# Side-chain substitutions in a minibinder against a Nonomuraea DUF2336 protein

The starting design was a helical minibinder of 82 residues that rested its first two helices against a largely helical patch of its target. That target was a DUF2336 domain-containing protein from Nonomuraea, and the sequence used may represent a single domain of it.

Target sequence: MAVPVSPARVAAWLDNLMGSDWDSVRALSEAIRGDNGGQGPSHQTLMNLLDPTRTTRVEEHTITAIAGFFRQDPVSVERALGIALSPTSQVVLQVNRIEGLRELAILAAQLPACQLLEIQEKIRQAVANGPVQEPAPPTVMPRDSA

Starting design: MSKKELKHEQYVKFMKEDIVADLKITVKNVDPSVFTDEMIDKFIDNQMAYNAKLWGLEDAPEYEEIYKFAKELFLKLLKEKQ

This is the structural model for those sequences.
């Protein structure tokens, strides 16, 4: 499936990932393919992506191969490319507002939607039932002792 | 302006765009009354850290200006929803 992208964002995203470590598009294409079972973008595809005026659509498998090679999580890639947020990404953003769950949300974004829904229900249950480990309220309230 | 400075400026622009999108979608999808002052600060801190890392801007001189912009925008959006 091809997704709409901003050509300027795609070029900046790939250029930022390449940094100073990758100065050959052909070498990068070969490395990505080596990491991805022989599958991945050609050097010409990478050259086109780096042109900030050219690429308005990218195949999902191309994005996935590049992101996998550079160890980028899917939510980070969607944000960098300015892609419309999937339901999975929306869940991650909503969970990100809760202290301490950002890392979990990033991991969860790598899961199929059906597994995410199961995890959401488990988290909902835990929040309703488990986060309070305070002692039961005392029968006698503490005195106001300023 | 050097090519490096133009590239940096572009990344700052993208970081700001990303933060604006995150703030708007959050306000659209969440009851504003759940945001205490502390939760607002933590939320903006998390958005800054996440979006700065995407573009390598964790140590950028613009970081504090972007933070202030993001917090002011978020407070404005929350108030408009109420």
């Amino acid at each position: 499936m091809a997704v709409p992208v901003s050509p300027a964002r795609v070029a900046a995203w790939l250029d930022n990932l390449m940094g100073s470590d990758w100065d050959s598009v052909r070498a990068l294409s070969e490395a990505i393919r080596g990491d991805n079972g022989g599958q991945g973008p050609s050097h010409q595809t990478l050259m086109n992506l780096l042109d900030p005026t050219r690429t308005t659509r990218v195949e999902e498998h191309t994005i996935t191969a590049i992101a996998g090679f550079f160890r980028q999580d899917p939510v980070s890639v969607e944000r960098a490319l300015g892609i419309a947020l999937s339901p999975t990404s929306q869940v991650v953003l909503q969970v990100n507002r809760i202290e301490g769950l950002r890392e979990l949300a990033i991991l969860a974004a790598q899961l199929p939607a059906c597994q995410l829904l199961e995890i959401q229900e488990k988290i909902r249950q835990a929040v309703a039932n488990g986060p309070v480990q305070e002692p039961a309220p005392p029968t006698v309230m503490p005195r106001d002792s300023a | 302006m050097s090519k490096k400075e133009l590239k940096h400026e572009q990344y700052v622009k993208f970081m700001k765009e990303d933060i604006v999108a995150d703030l708007k979608i959050t306000v659209k999808n969440v009851d504003p009354s759940v945001f205490t002052d502390e939760m607002i600060d933590k939320f903006i801190d998390n958005q800054m850290a996440y979006n700065a890392k995407l573009w390598g801007l964790e140590d950028a001189p613009e970081y504090e200006e972007i933070y202030k912009f993001a917090k002011e925008l978020f407070l404005k959006l929350l108030k408009e929803k109420q």

All structures and outcomes described here were predicted by a model, and none was measured in an experiment.

On binder helix 1, Y11 lay against target A12 and N16, F14 covered target A8, R9 and A12, and I25 met target L85. Salt bridges ran along the same helix, from binder K7 to target D15, from binder E17 and D18 to target R9, and from binder D22 to target R79. On binder helix 2, Y50 and L54 sat against target S76 and R79, while W55 rested on target A12, W13 and A80.

Each variant was made from, and compared with, the best design up to that point, called the baseline.

## Q to R at position 10 and F to D at position 35

Changing Q to R at position 10 and F to D at position 35 gave a variant that was inferior by the score. Binder Q10, on helix 1, had only grazed target A8 and A12, and the binder's loop residue F35 had made no lasting contact. The variant could not be placed reliably on the target, so the contacts did not explain the loss. The starting design remained the baseline.

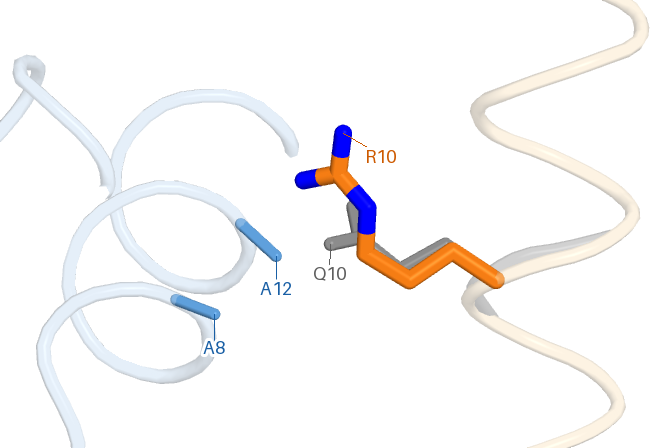
Q to R at position 10 beside target A8 and A12, with the variant laid onto the earlier pose, the old side chain in gray, the new one in orange and target residues in blue. Only one of the repeated predictions is pictured each time, with dashes for its possible hydrogen bonds; a bond that most other predictions lack is treated as absent in the text.

## K to W at position 7, N to D at position 29 and F to D at position 43

This variant was predicted to bind far more weakly, and its position on the target was uncertain. Binder K7 had paired with target D15, a salt bridge that tryptophan cannot form. Binder N29 and F43 had not consistently touched the target, although putting a charge in place of a phenylalanine may have unsettled the fold. None of the substitutions was kept.

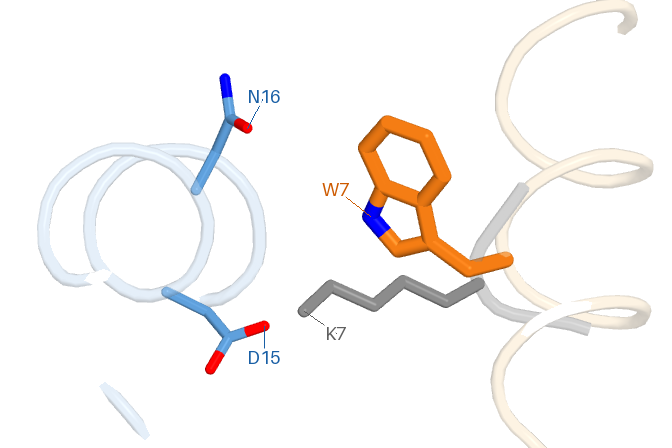
K to W at position 7, overlaid on the earlier pose near target D15 and N16.

## L to F at position 54 and W to R at position 55

Together, these neighboring substitutions on helix 2 were far inferior by the score and were discarded. Binder L54 had leaned on target S76 and R79 and formed a backbone hydrogen bond with target N16, while binder W55 had covered target A12, W13 and A80. No dependable pose emerged afterward. Arginine was probably a poor match for that nonpolar patch, but the bulkier phenylalanine could also have contributed.

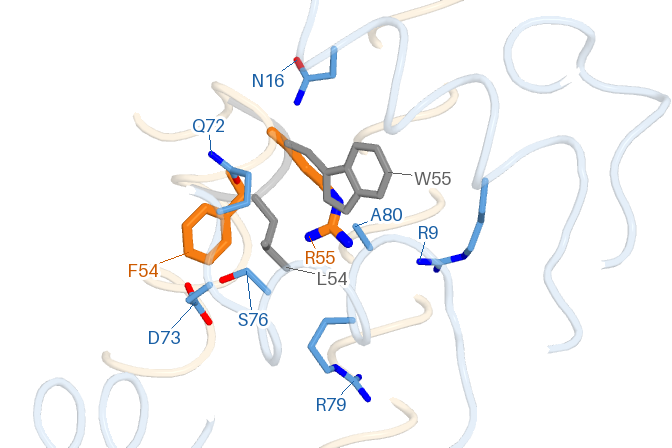
L to F at position 54 and W to R at position 55 on the earlier pose, among target residues including N16, S76, R79 and A80.

## K to N at position 7 and V to D at position 30

Weaker binding was predicted for this pair, so the baseline stood. Asparagine is shorter than lysine and uncharged, and could not preserve the salt bridge from binder K7 to target D15. Binder V30, in a loop, had no regular partner on the target. The missing charge pair was a plausible cause, though the variant's placement was unresolved and neither substitution was tested alone.

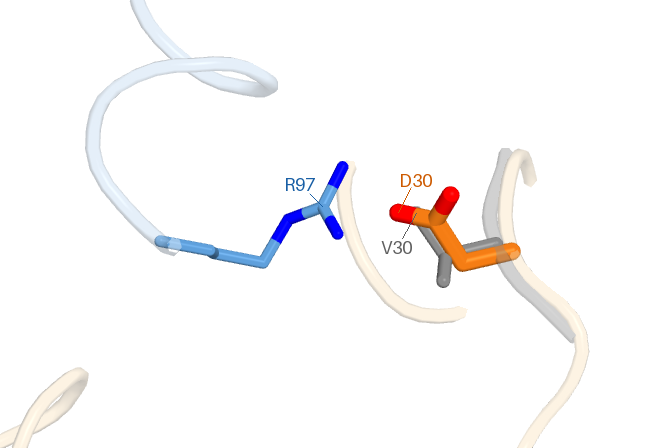
V to D at position 30, superimposed on the earlier pose with target R97.

## F to L at position 14 and A to S at position 49

The variant carrying these substitutions was inferior by the score and was set aside. The ring of binder F14 had spread over target A8, R9 and A12, whereas binder A49 had made no stable contact. Alanines leave a shallow surface on a helix, which leucine may cover less well than a flat ring. The new pose was too uncertain to confirm this.

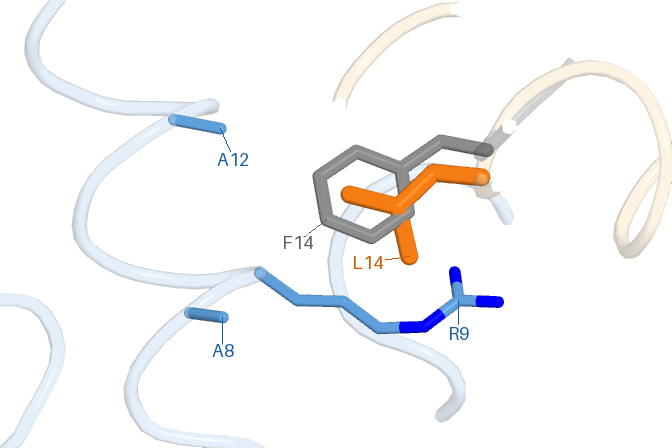
F to L at position 14 with target A8, R9 and A12.

## E to Q at position 64

Substituting E to Q at position 64 left the score essentially unchanged. This residue lay on binder helix 3, and neither side chain engaged the target steadily, so its charge appeared to matter little. The baseline retained E64.

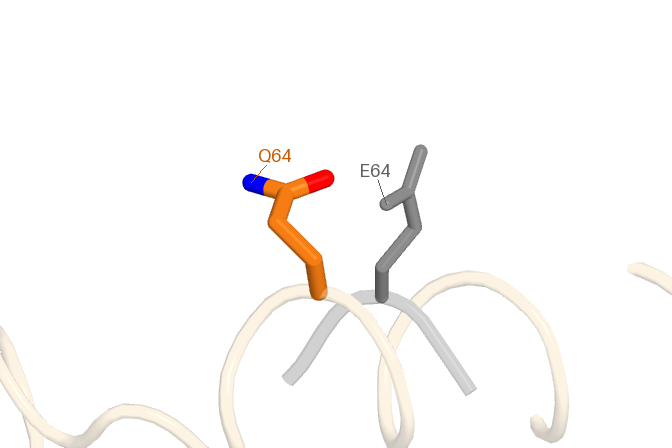
E to Q at position 64, with no target residue near enough to be drawn.

## F to Y at position 14, F to G at position 43 and Y to M at position 50

With these substitutions, the binder was predicted to bind more weakly and had no well-defined pose. Tyrosine added a hydroxyl to the ring that had covered target A8, R9 and A12. Methionine replaced binder Y50, which had hydrogen-bonded to target S76 and rested on target R79. Binder F43 had lacked a steady contact, but glycine tends to destabilize helices. Any of these could have been responsible, and none was carried forward.

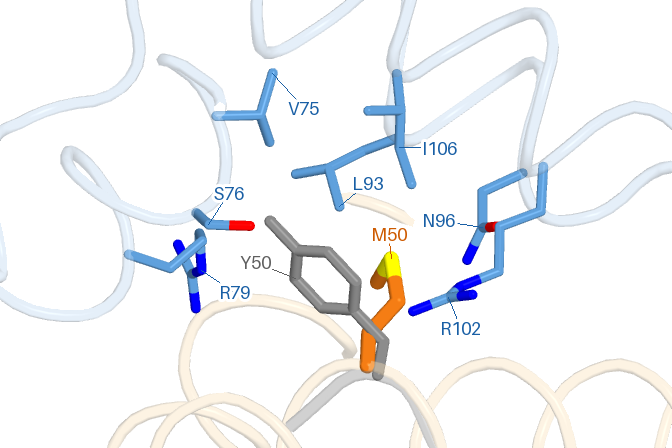
Y to M at position 50, laid onto the earlier pose among target residues including V75, S76 and R79.

## F to M at position 14, I to Y at position 25 and Q to S at position 47

By the score, this combination was far inferior, and the baseline stayed as it was. A flexible methionine replaced the binder ring over target A8, R9 and A12, and a large tyrosine replaced the isoleucine against target L85. Binder Q47 had shown no persistent contact. Disturbing packing at separate points on helix 1 may have been costly, but no trustworthy pose was available to show it.

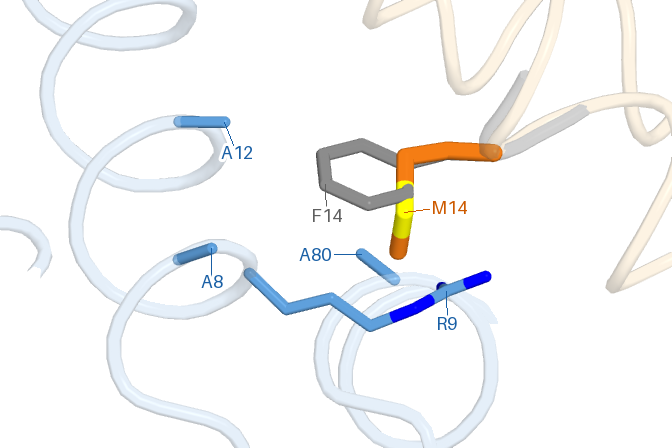
F to M at position 14, overlaid on the earlier pose with target A8, R9, A12 and A80.

## V to I at position 20 and L to I at position 54

This variant was predicted to bind more tightly. Binder position 20, on helix 1, had no steady contact before or after. At binder position 54, isoleucine kept the packing against target S76 and R79 and also reached target A80, although the backbone hydrogen bond to target N16 was no longer evident.

Isoleucine has the same size as leucine but branches nearer the backbone, which may have suited this stretch of target helix. An effect of I20 within the binder could not be excluded. Both substitutions entered the new baseline.

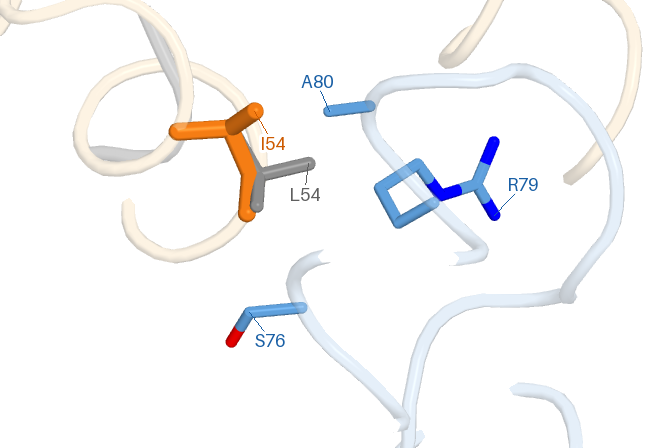
L to I at position 54 beside target S76, R79 and A80, with the old binder laid onto the new pose.

## F to Y at position 14, F to K at position 35 and N to S at position 46

Against the new baseline, this set was far inferior by the score and was dropped. Binder F14 had covered target A8, R9 and A12, now with a backbone hydrogen bond to R9 as well. Binder N46 had only brushed target T88, and binder F35 still lacked a regular partner. The variant could not be positioned with confidence. An awkwardly placed hydroxyl or the loss of a hydrophobic loop residue might have accounted for the result.

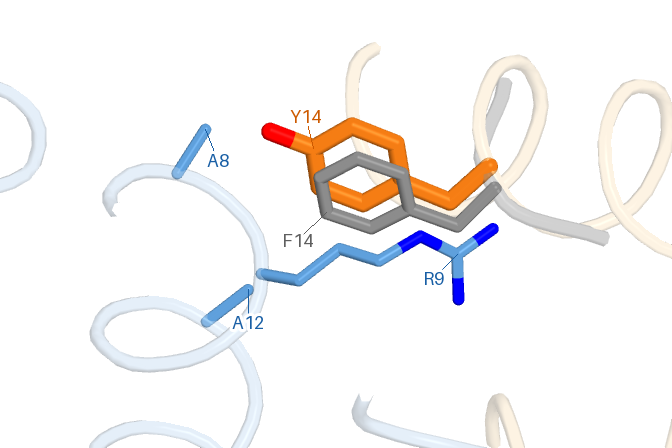
F to Y at position 14, superimposed on the earlier pose near target A8, R9 and A12.

## Y to R at position 11 and L to H at position 23

Much weaker binding was predicted for these helix 1 substitutions, and neither was adopted. Binder Y11 had lain against target A12 and N16. Binder L23 had no lasting target contact, but a polar histidine there might have disturbed the binder's own packing. With no reliable pose and both changes made at once, the loss could not be assigned to either.

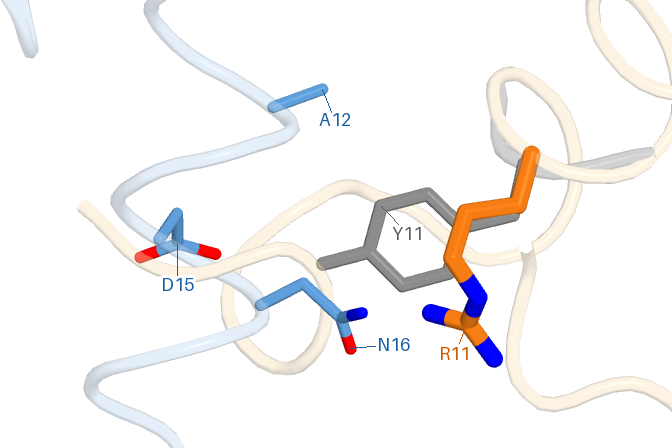
Y to R at position 11, laid onto the earlier pose with target A12, D15 and N16.

## Q to Y at position 47, N to E at position 51 and I to M at position 54

These helix 2 substitutions proved far inferior by the score, leaving the baseline in place. In that baseline, binder Q47 hydrogen-bonded to target S86 and S89, binder N51 lightly touched target R79, and binder I54 fitted against target S76, R79 and A80. The variant's pose was indeterminate, and the loss could have come from altering the polar contacts, the packing or both.

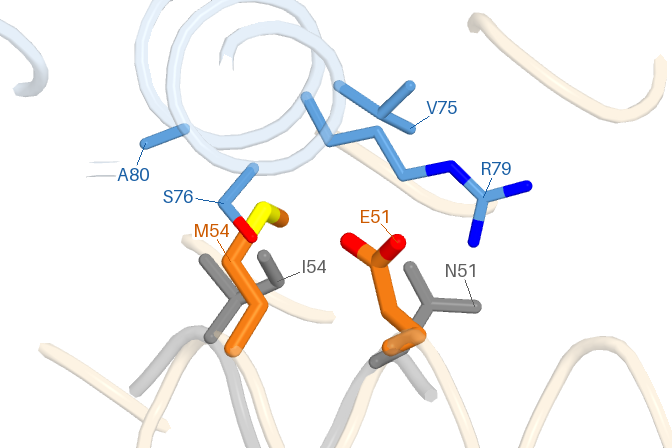
I to M at position 54 and N to E at position 51, with target V75, S76, R79 and A80.

## I to M at position 54

On its own, I to M at position 54 gave a variant predicted to bind far more weakly, with no clear placement on the target. This substitution was therefore enough to cause a large loss without its earlier companions. Methionine is hydrophobic but unbranched and flexible, which suggested that the surface at target S76, R79 and A80 favored a compact, branched shape. The baseline kept I54.

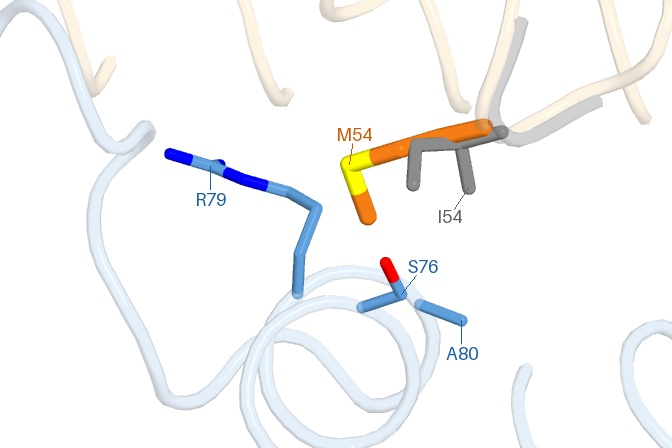
I to M at position 54, overlaid on the earlier pose beside target S76, R79 and A80.

## D to L at position 18 and F to L at position 35

The score rated this pair far inferior, and it was not retained. Binder D18 had formed salt bridges with target R9 and R79 and had also packed against R79. Leucine cannot balance those positive charges, which was a likely reason for the loss. However, the new pose was unreliable, and the change at binder F35, which had no stable target contact, was not tested separately.

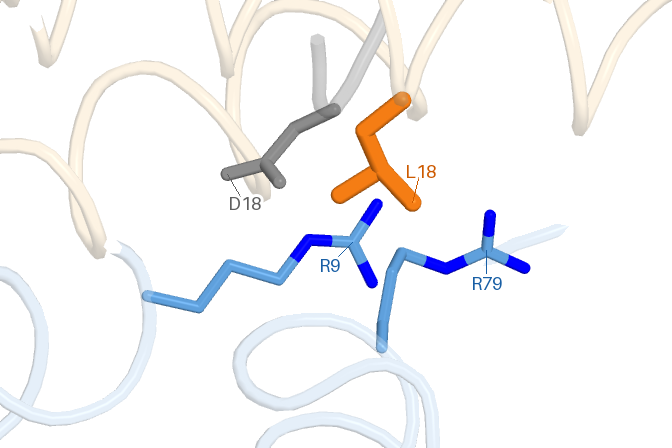
D to L at position 18 with target R9 and R79.

## Y to N at position 50

With Y to N at position 50, the binder was predicted to bind far more tightly. The tyrosine on helix 2 had rested against target R79, S86 and P87. The asparagine lay against target R97 instead, and the whole pose shifted. Binder D22 gained a salt bridge to target R97, binder F35 came to rest on target I98, and binder Y11 gained a hydrogen bond to target D15.

In exchange, binder F14 lost its backbone hydrogen bond to target R9, and binder I54 moved off target R79 and A80. The smaller, polar side chain probably allowed the binder to settle toward target R97 and I98, so much of the benefit may have arisen away from the substituted residue. This variant became the baseline.

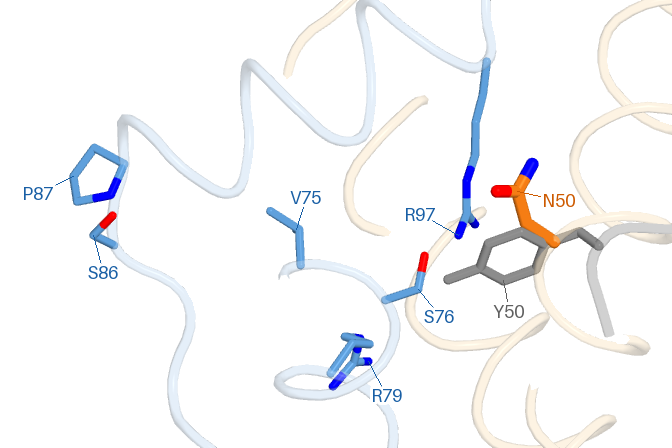
Y to N at position 50 with target V75, S76, R79, S86, P87 and R97.

## L to K at position 6, Y to R at position 11 and Q to A at position 47

This variant was superior by the score, and all its substitutions were kept. Binder position 6 had no steady contact as either leucine or lysine. Binder R11 still lay against target N16 but lacked the tyrosine's packing on target A12 and hydrogen bond to target D15. Binder A47 only skimmed target R97, where glutamine had packed and hydrogen-bonded. Elsewhere, binder K7 gained packing against target D15, while binder I54 lost a backbone hydrogen bond to target N16 seen in the shifted baseline.

These contacts did not readily explain the gain. Added positive charge near target D15, or alanine's preference for helices, may have helped. Arginine at position 11 had also appeared in a far inferior variant, so that earlier loss probably reflected the accompanying histidine or the different pose.

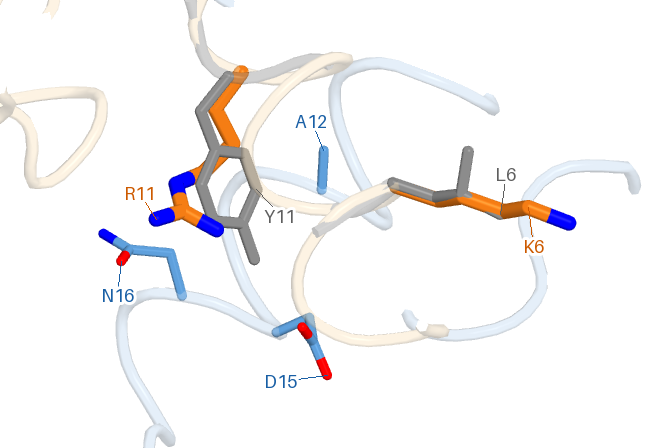
Y to R at position 11 and L to K at position 6, with target A12, D15 and N16.

## The final design and what the target favors

The last variant was the best overall and was predicted to bind far more tightly than the starting design, through a confidently modelled interface. It differed from the start in carrying K6, R11, I20, A47, N50 and I54.

Final design: MSKKEKKHEQRVKFMKEDIIADLKITVKNVDPSVFTDEMIDKFIDNAMANNAKIWGLEDAPEYEEIYKFAKELFLKLLKEKQ

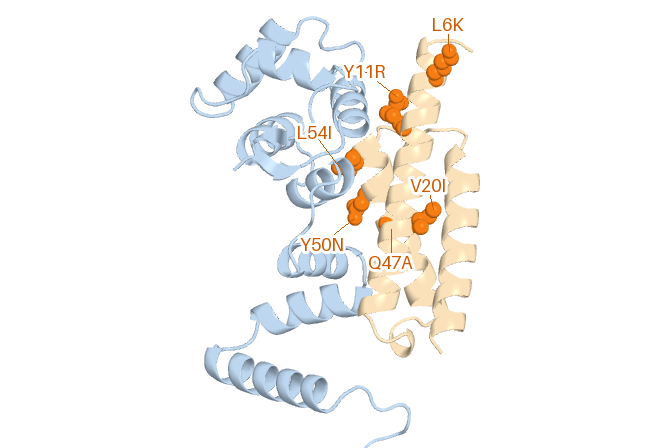
The whole final complex, with the target in pale blue, the binder in pale orange and side chains that differ from the start as orange spheres.

On binder helix 1, the predictions favored charges complementary to the target's: acidic E17 and D18 for target R9, acidic D22 for target R79 and R97, and basic K7 for target D15. For packing, they favored the ring of binder F14 over target A8, R9 and A12, and the large aromatic W55 against target R9, A12, W13 and A80. The binder's compact, branched I54 met target Q72, S76 and V77, and both it and binder K53 formed backbone hydrogen bonds to Q72.

The clearest single preference was for a small, polar asparagine over tyrosine at binder position 50. In the final pose, binder F43, N46 and N50 lay against target R97, with N46 hydrogen-bonded to its backbone. The binder's hydrophobic V30, F35 and F43 gathered around target I98, its M39 and K42 met target E99, and its I25 touched target Q90.

The predictions argued most directly against methionine at binder position 54. On weaker evidence, drawn only from combined substitutions, they also disfavored removing the charge of binder K7 or D18 and replacing binder F14, F35, F43 or W55.